# Substitutions in a minibinder against a Wolinella succinogenes protein

The target was the N-acetyltransferase domain-containing protein from Wolinella succinogenes.

Target sequence: MFEISHATPGDSKEAVGLLREAMGEIAMTLTQESDEERILSALEEYFKNPSTRIGYPRVWLYREKDEILGAINLYLGDEAKRLDEAILESIRNRGKHLEALEVECEEGDLYIDSIAVSPKARGRGIAKKLIEHAYGEARRLGASQLSLVVDCDKIEVKEYYARLGFVTEGEKWLGGHLYYRMKKPLV

Starting binder sequence: SASPEERAFMAEMRVKAHNGELTPEDARELARIHRRLGAPPPSSPKQHNEYLKYYIGLRMMLERAKRHGSAPEIIQILTDLVAEYKPLVDQ

The two are predicted to dock like this:
Amino acid sequence: MFEISHATPGDSKEAVGLLREAMGEIAMTLTQESDEERILSALEEYFKNPSTRIGYPRVWLYREKDEILGAINLYLGDEAKRLDEAILESIRNRGKHLEALEVECEEGDLYIDSIAVSPKARGRGIAKKLIEHAYGEARRLGASQLSLVVDCDKIEVKEYYARLGFVTEGEKWLGGHLYYRMKKPLV
Amino acid sequence: SASPEERAFMAEMRVKAHNGELTPEDARELARIHRRLGAPPPSSPKQHNEYLKYYIGLRMMLERAKRHGSAPEIIQILTDLVAEYKPLVDQ
């Protein structure tokens, strides 16, 4: 039996460990750190801070019994500016500098910032269940669509989302990488 | 800091790297520019941010060059630049 539920602050190491893999090089920009231990430490700080875009109230975990096997980070595009300011403030408080974060989503979105499944649990439909949960959250919150971006090089991942009903809307350069913007409209 | 012309060149090179179109001449010019920009040790959070941006961009171009099977000179230059920038960003 499985459960999808909000993360709590105590989940920080495990949840961040999963989500870190989905972020790739963006994690260095987001934290202004280049050392992996410092990157993880900063991401855990963000996770524990409910005002950030990856704060625990915006993270849902897939659990079987007591084991976390997947994570999804969701936030409303309408809140993105405020949630980004919390990250920029944290960067300044660590004595680092970043002028602004690049815009990843649009007003009306429930944006999937990151989604990750534990390597030991892949191939079991966990990502699909997390995305179905996200679609339900988009309905509940009155969003116009569920959205995400996909690295242009990950064609199999793009095809996976297409099979789940996402359609490509455009392209976006984020941190020097080209991404496809995809959305799944709500009915 | 980078001139507007240098920023435009570096942006163009990221697109060329994405498309597998980097040339040895492009890589040599990238090296000249990045070595000049990275000569001072980091002295402020703003300069650290600039070096981090260059480091990330260089890593991305190297990854793309490897995926496209780019000429050995291109790979070597980008590898050297990534290694030269790592201590600048590890502060």

All structures and binding changes described here were computed predictions, and none was checked by experiment.

## Step 1: Met60 to Tyr

Changing binder Met60 to Tyr was predicted to weaken binding greatly relative to the starting design, which remained the reference. From helix 3, the methionine had rested against target Gly175, Gly176 and His177. The variant could not be placed reliably on the target, so its contacts were unknown. A rigid ring may have been harder to accommodate than a flexible chain in this particular sequence background.

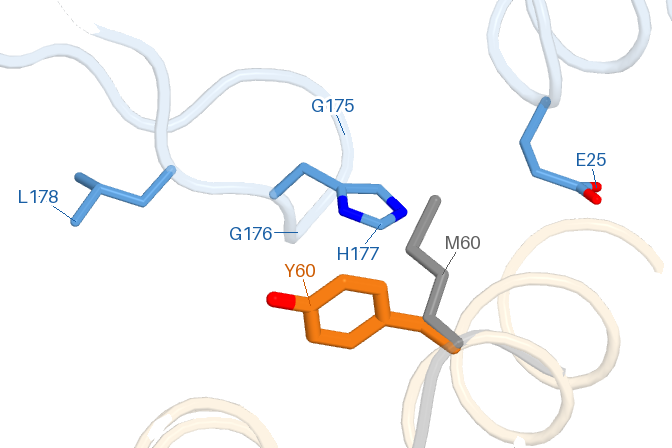
Met60 to Tyr, overlaid on the reference pose, with the old side chain gray, the new one orange, and target Glu25, Gly175, Gly176, His177 and Leu178 blue. These views use one predicted model apiece and draw its polar contacts as dashes; the text counts only contacts that most of the models share.

## Step 2: Met10 to Phe

The substitution of binder Met10 to Phe left predicted binding about the same and was not kept. Neither side chain at this helix 1 position engaged the target consistently, which probably explained the tolerance. Elsewhere, binder Asp90 gained a backbone hydrogen bond to target Ser34, without evident benefit.

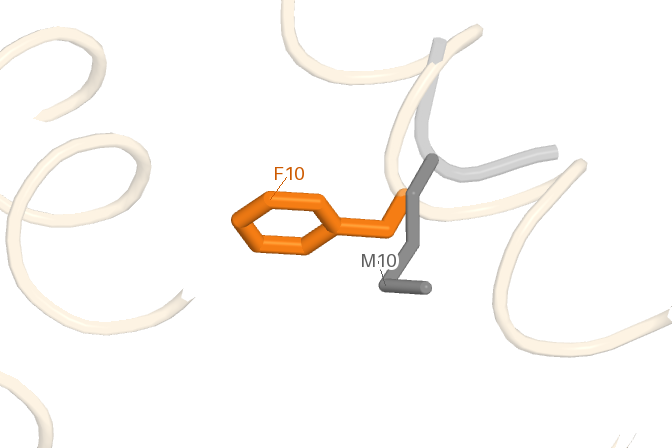
Met10 to Phe, with no target residue near enough to be drawn.

## Step 3: Met10 to Phe and Met60 to Tyr

Together, Met10 to Phe and Met60 to Tyr were predicted to weaken binding sharply, and the reference stood. No dependable complex emerged to show what became of binder Met60's contacts with target Gly175, Gly176 and His177. The single substitutions pointed to Tyr60 as the likely cause, with Phe10 unable to compensate.

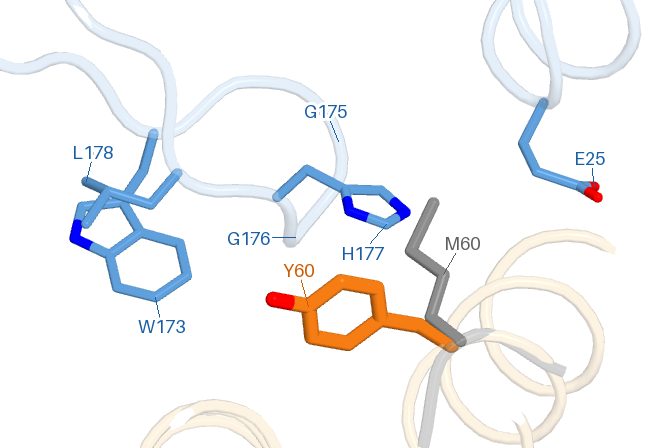
Met60 to Tyr, overlaid on the reference pose, near target Glu25, Trp173 and Gly175 through Leu178.

## Step 4: Ile56 to Thr

A large predicted weakening of binding followed from Ile56 to Thr, which was discarded. In binder helix 3, the isoleucine had leaned on target Met28, whereas the variant's position on the target was uncertain. Threonine has similar branching but is smaller and polar, so it probably made a poor partner for the hydrophobic methionine.

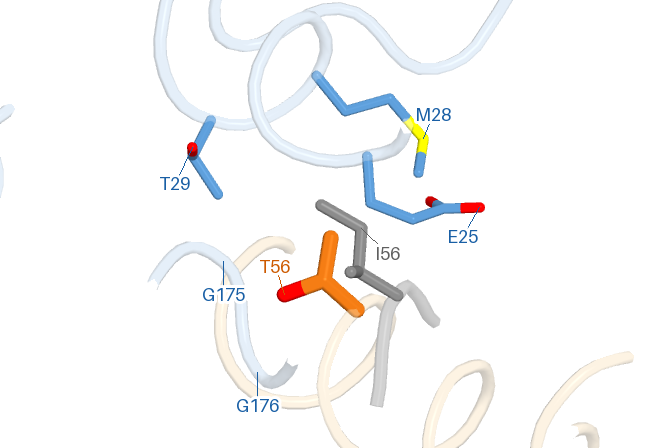
Ile56 to Thr, with target Glu25, Met28, Thr29, Gly175 and Gly176.

## Step 5: Asp90 to His

Asp90 to His, in binder helix 4, was predicted to weaken binding substantially and was dropped. The aspartate had formed a hydrogen bond with target Ser34, and the variant gave no trustworthy bound arrangement. A compact carboxylate readily accepts hydrogen bonds from serine, and the larger, mostly neutral histidine ring may not have reproduced that geometry.

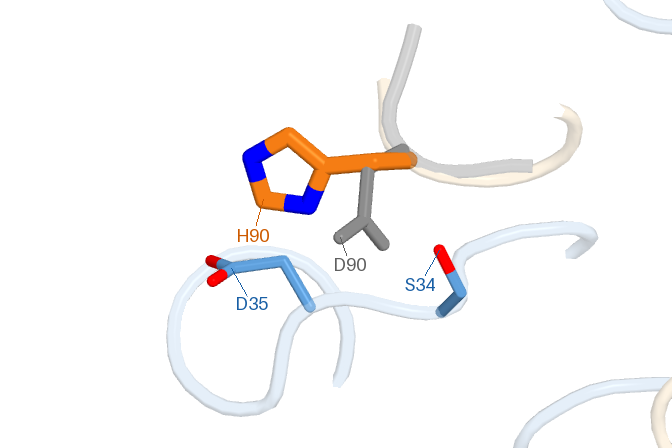
Asp90 to His, overlaid on the reference pose, beside target Ser34 and Asp35.

## Step 6: Arg14 to Lys

With binder Arg14 changed to Lys, predicted binding weakened greatly, so arginine stayed. This helix 1 residue had only grazed target Gly176, and the variant could not be positioned with any certainty. Lysine preserved the positive charge, and so marginal a contact did not explain the size of the loss.

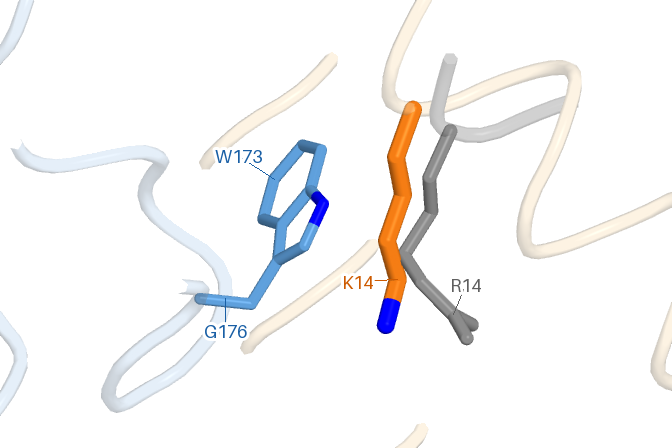
Arg14 to Lys, with target Trp173 and Gly176.

## Step 7: Pro45 to Tyr

The substitution Pro45 to Tyr was predicted to weaken binding severely and was not retained. The proline, in binder helix 3, had nestled against the target loop of Gly95, Lys96 and His97. No reliable contacts could be assigned to the tyrosine. Proline's compact ring and restricted backbone may both have contributed to the fit against this loop.

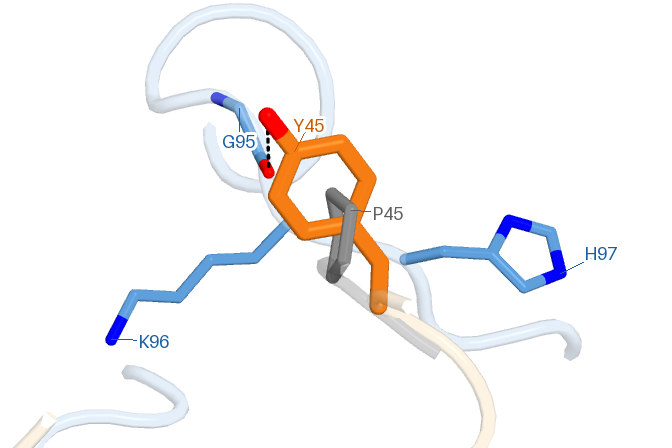
Pro45 to Tyr, beside target Gly95, Lys96 and His97.

## Step 8: Arg14 to Tyr and Arg64 to Trp

Combining Arg14 to Tyr with Arg64 to Trp gave much weaker predicted binding, leaving the reference unchanged. Binder Arg14 had merely brushed target Gly176, but binder Arg64, in helix 3, had formed salt bridges with target Asp151 and Asp153 and a hydrogen bond with His177. The variant had no convincing binding mode. Removing a positive charge from this acidic patch was a plausible cause, although neither substitution was tested alone and position 14 had already proved sensitive.

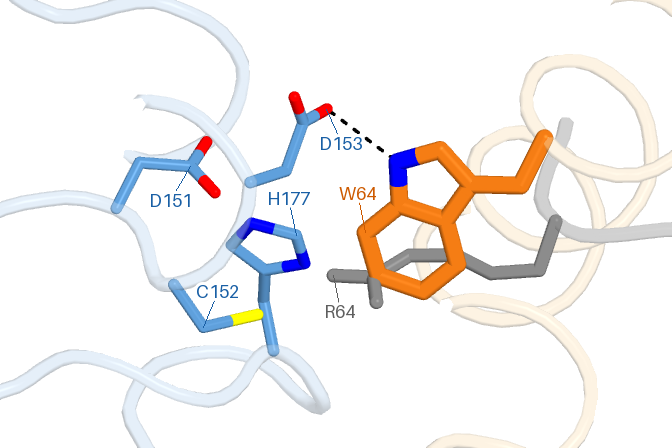
Arg64 to Trp, with target Asp151, Cys152, Asp153 and His177.

## Step 9: Glu63 to Arg

Changing binder Glu63 to Arg was predicted to strengthen binding greatly, and this variant became the reference. The glutamate, in helix 3, had made no lasting contact with the target. Arginine formed salt bridges with target Asp151 and Asp153, and lay against target His177 while hydrogen bonding to it. The charge reversal probably turned repulsion near the acidic patch into attraction.

Nearby, binder Arg14 settled against target Gly176, and farther off binder Asp90 gained a backbone hydrogen bond to target Ser34. Binder Met60 lost its contact with target Gly175, and binder Arg64 gave up its hydrogen bond to target His177.

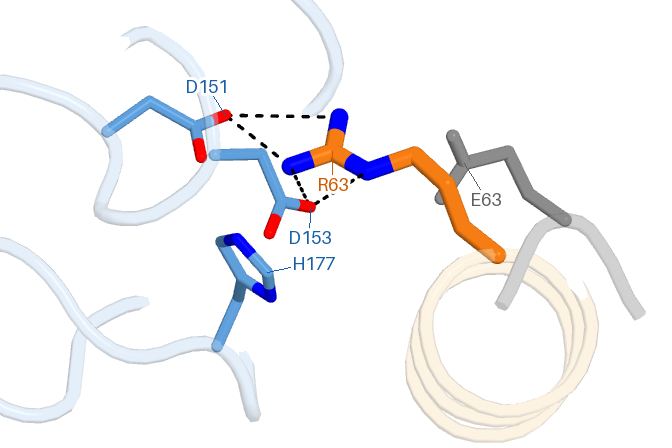
Glu63 to Arg, with target Asp151, Asp153 and His177.

## Step 10: Lys46 to Asn and Tyr55 to Leu

Made on the reference carrying Arg63, Lys46 to Asn and Tyr55 to Leu were predicted to weaken binding markedly, and neither was kept. Along binder helix 3, Lys46 had lain against target His97 and Tyr55 against target Met28. The variant's placement was unresolved. Both replacements were shorter and may have covered their partners less well, but their separate effects could not be told apart.

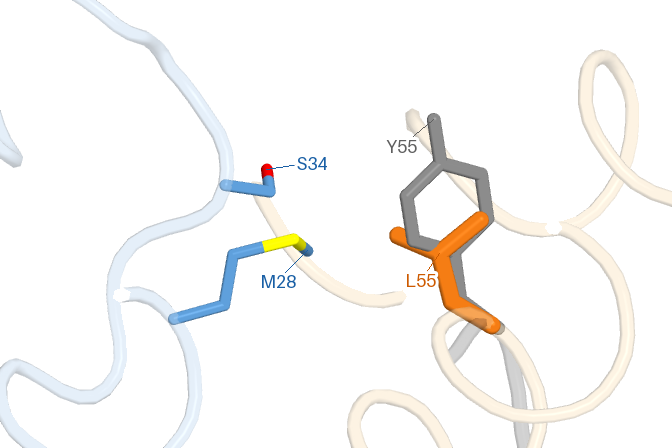
Tyr55 to Leu, with target Met28 and Ser34.

## Step 11: Asn49 to Ser

Binder Asn49 to Ser made no appreciable difference to predicted binding, and the reference kept asparagine. At this helix 3 position, both residues hydrogen bonded to target Gln32 and to the backbone of target His97, and both sat against His97. A smaller polar side chain apparently sufficed for the same job.

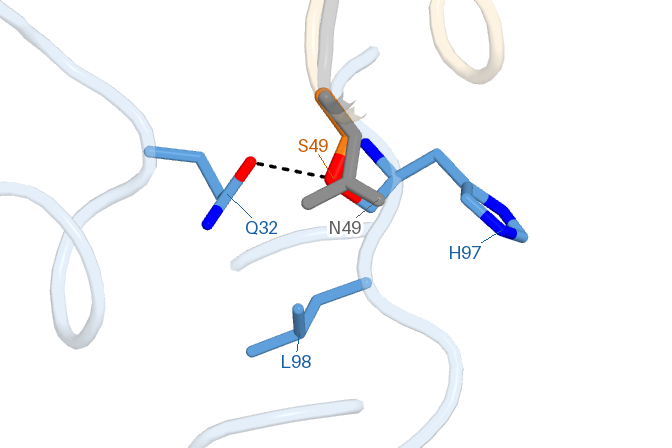
Asn49 to Ser, with target Gln32, His97 and Leu98.

## Step 12: Arg63 to Tyr and Arg64 to Asn

The pair Arg63 to Tyr and Arg64 to Asn was predicted to weaken binding drastically and was set aside. Binder Arg63 had formed salt bridges with target Asp151 and Asp153, binder Arg64 had paired with Asp153, and both had touched target His177. Without them, no credible complex was obtained. Neutral side chains cannot form salt bridges, so the result fitted a need for positive charge here, without showing which arginine mattered more.

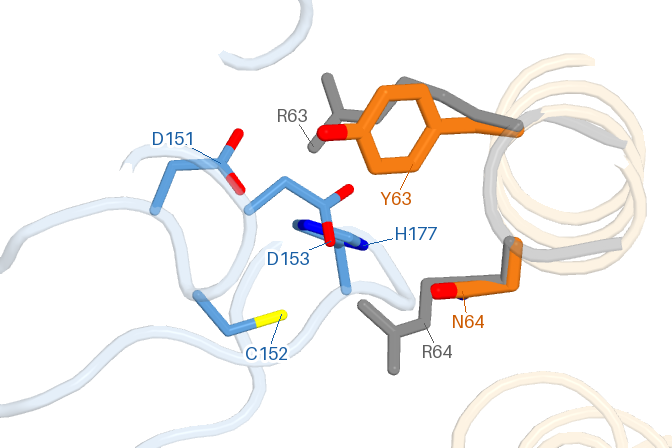
Arg63 to Tyr and Arg64 to Asn, overlaid on the reference pose, with target Asp151, Cys152, Asp153 and His177.

## Step 13: Leu52 to Tyr and Met60 to Tyr

When Leu52 to Tyr accompanied Met60 to Tyr, predicted binding weakened greatly and the reference held. In binder helix 3, Leu52 had fitted against target Met28 and Gln32, while Met60 by now lay against target Glu25 and His177. The variant's contacts could not be established. A tyrosine may have been too bulky for the leucine's site, but this step did not isolate either substitution.

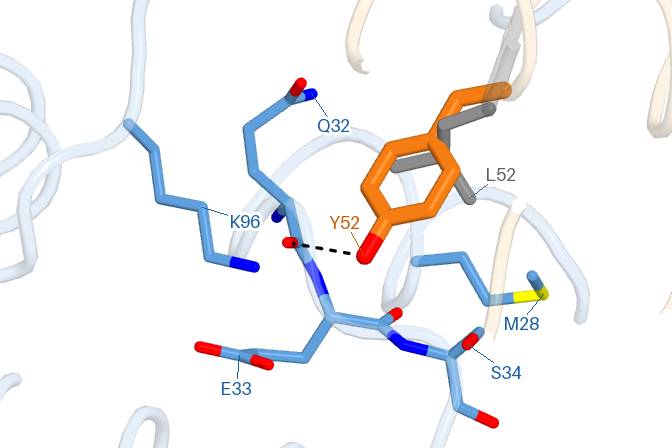
Leu52 to Tyr, with target Met28, Gln32, Glu33, Ser34 and Lys96.

## Step 14: Pro45 to Met

Pro45 to Met was predicted to weaken binding by a wide margin, so the binder retained proline. The reference had met target Gly95, Lys96 and His97 at this position, whereas the variant found no well-defined seat. A flexible hydrophobic chain had now fared poorly, as had an aromatic ring, suggesting that proline's shape or backbone constraint mattered more than hydrophobic surface alone.

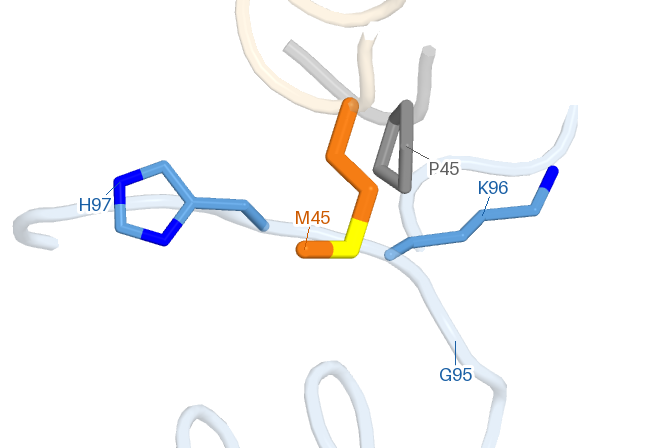
Pro45 to Met, beside target Gly95, Lys96 and His97.

## Step 15: Ser3 to Thr and Met60 to Tyr

Together, Ser3 to Thr and Met60 to Tyr were predicted to strengthen binding, and both joined Arg63 in the new reference. Binder position 3, in a loop, had no persistent target contact before or after. Binder Met60 had touched target Glu25 and His177, whereas Tyr60 lay against target Cys152, Trp173 and His177, surroundings that could suit an aromatic ring. Binder His18 lost its contact with target Trp173, and binder Arg63 lost its hydrogen bond to target His177.

The contacts made Tyr60 a plausible contributor, but neither substitution was tested alone on this background. Tyr60 had fared badly without Arg63 in steps 1 and 3, and alongside Tyr52 in step 13, so any benefit appeared to depend on the rest of the sequence.

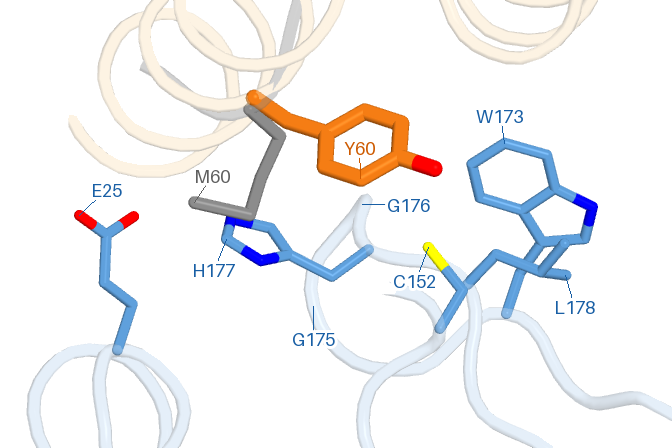
Met60 to Tyr, with target Glu25, Cys152, Trp173 and Gly175 through Leu178.

## Step 16: Arg59 to Tyr and Tyr60 to Phe

Changing Arg59 to Tyr and Tyr60 to Phe was predicted to weaken binding sharply, and the pair was rejected. In binder helix 3, Tyr59 still touched target Glu25, but a hydrogen bond replaced the arginine's salt bridge. Binder Phe60 contacted target Glu25 and His177, leaving Cys152 and Trp173.

Elsewhere, binder Arg63 regained its hydrogen bond to target His177, binder Arg64 came against that histidine, and binder Arg67 hydrogen bonded to the backbone of target Asp153. These gains did not compensate. The lost charge, the lost hydroxyl or both may have been responsible.

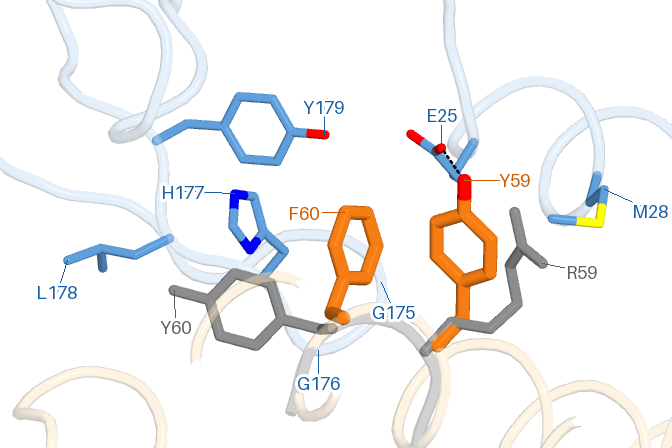
Arg59 to Tyr and Tyr60 to Phe, with target Glu25, Met28 and Gly175 through Tyr179.

## Step 17: Asn49 to Met and Arg59 to Leu

Asn49 to Met with Arg59 to Leu produced far weaker predicted binding and was not carried forward. Binder Asn49 had hydrogen bonded to target Gln32 and the His97 backbone, and binder Arg59 had formed a salt bridge with target Glu25. The modelled complex was too uncertain to interpret. Neither hydrophobic side chain could supply those polar interactions, so either might have caused the loss.

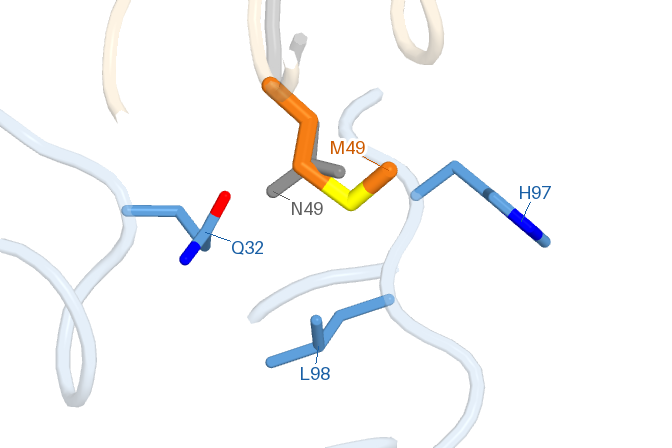
Asn49 to Met, with target Gln32, His97 and Leu98.

## Step 18: Pro45 to Asn and Arg59 to Ser

The substitutions Pro45 to Asn and Arg59 to Ser were predicted to weaken binding greatly, leaving the reference in place. Binder Asn45 still touched target Lys96 and His97 but no longer Gly95. Binder Ser59 lost the hold on target Glu25 altogether, and binder Asn49 ceased to rest against target His97. A looser fit to the loop and the missing salt bridge could each have contributed.

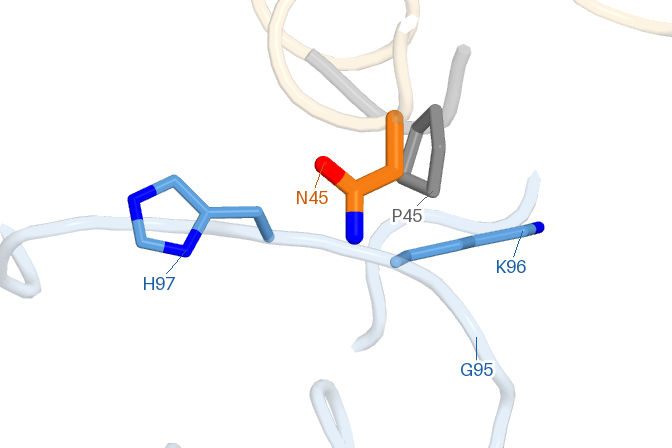
Pro45 to Asn, beside target Gly95, Lys96 and His97.

## The final design

The best design came from step 15 and carried Ser3 to Thr, Met60 to Tyr and Glu63 to Arg. It was predicted to bind far more strongly than the starting design, with a confidently modelled interface.

Final binder sequence: SATPEERAFMAEMRVKAHNGELTPEDARELARIHRRLGAPPPSSPKQHNEYLKYYIGLRYMLRRAKRHGSAPEIIQILTDLVAEYKPLVDQ

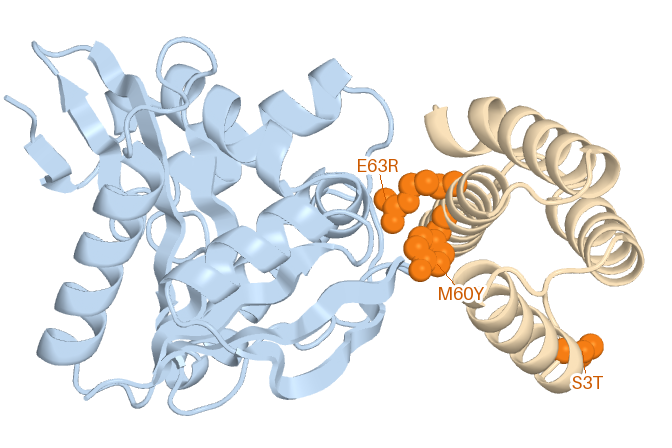
The final complex, with the target pale blue, the binder pale orange, and the side chains that differ from the start as orange spheres.

## What the predictions favored

Binder helix 3 carried most of the interface. The clearest preference was for positive charge facing target Asp151 and Asp153, supplied by binder Arg63, with Arg64 and Arg67 also reaching Asp153. Binder Arg59 opposite target Glu25 seemed favored too, though it was only replaced in paired substitutions.

Around target Met28, the favored designs kept the hydrophobic surfaces of binder Leu52, Tyr55 and Ile56. The target loop from Gly95 to His97 was best matched by binder Pro45, supported by Lys46 and a small hydrogen-bonding residue, Asn or Ser, at position 49. Binder Tyr60 against target Cys152, Trp173 and His177 was favored only in company with Arg63 and Thr3. Outside helix 3, the predictions favored keeping binder Arg14 near target Trp173 and Gly176, and binder Asp90 at target Ser34.

The predictions argued against acidic or neutral residues replacing the binder's arginines at the acidic sites, a small polar residue at position 56, and the tested replacements for Pro45, Arg14 and Asp90. Extra bulk at position 52 and a hydrophobic residue at position 49 also looked unfavorable, on the weaker evidence of paired substitutions.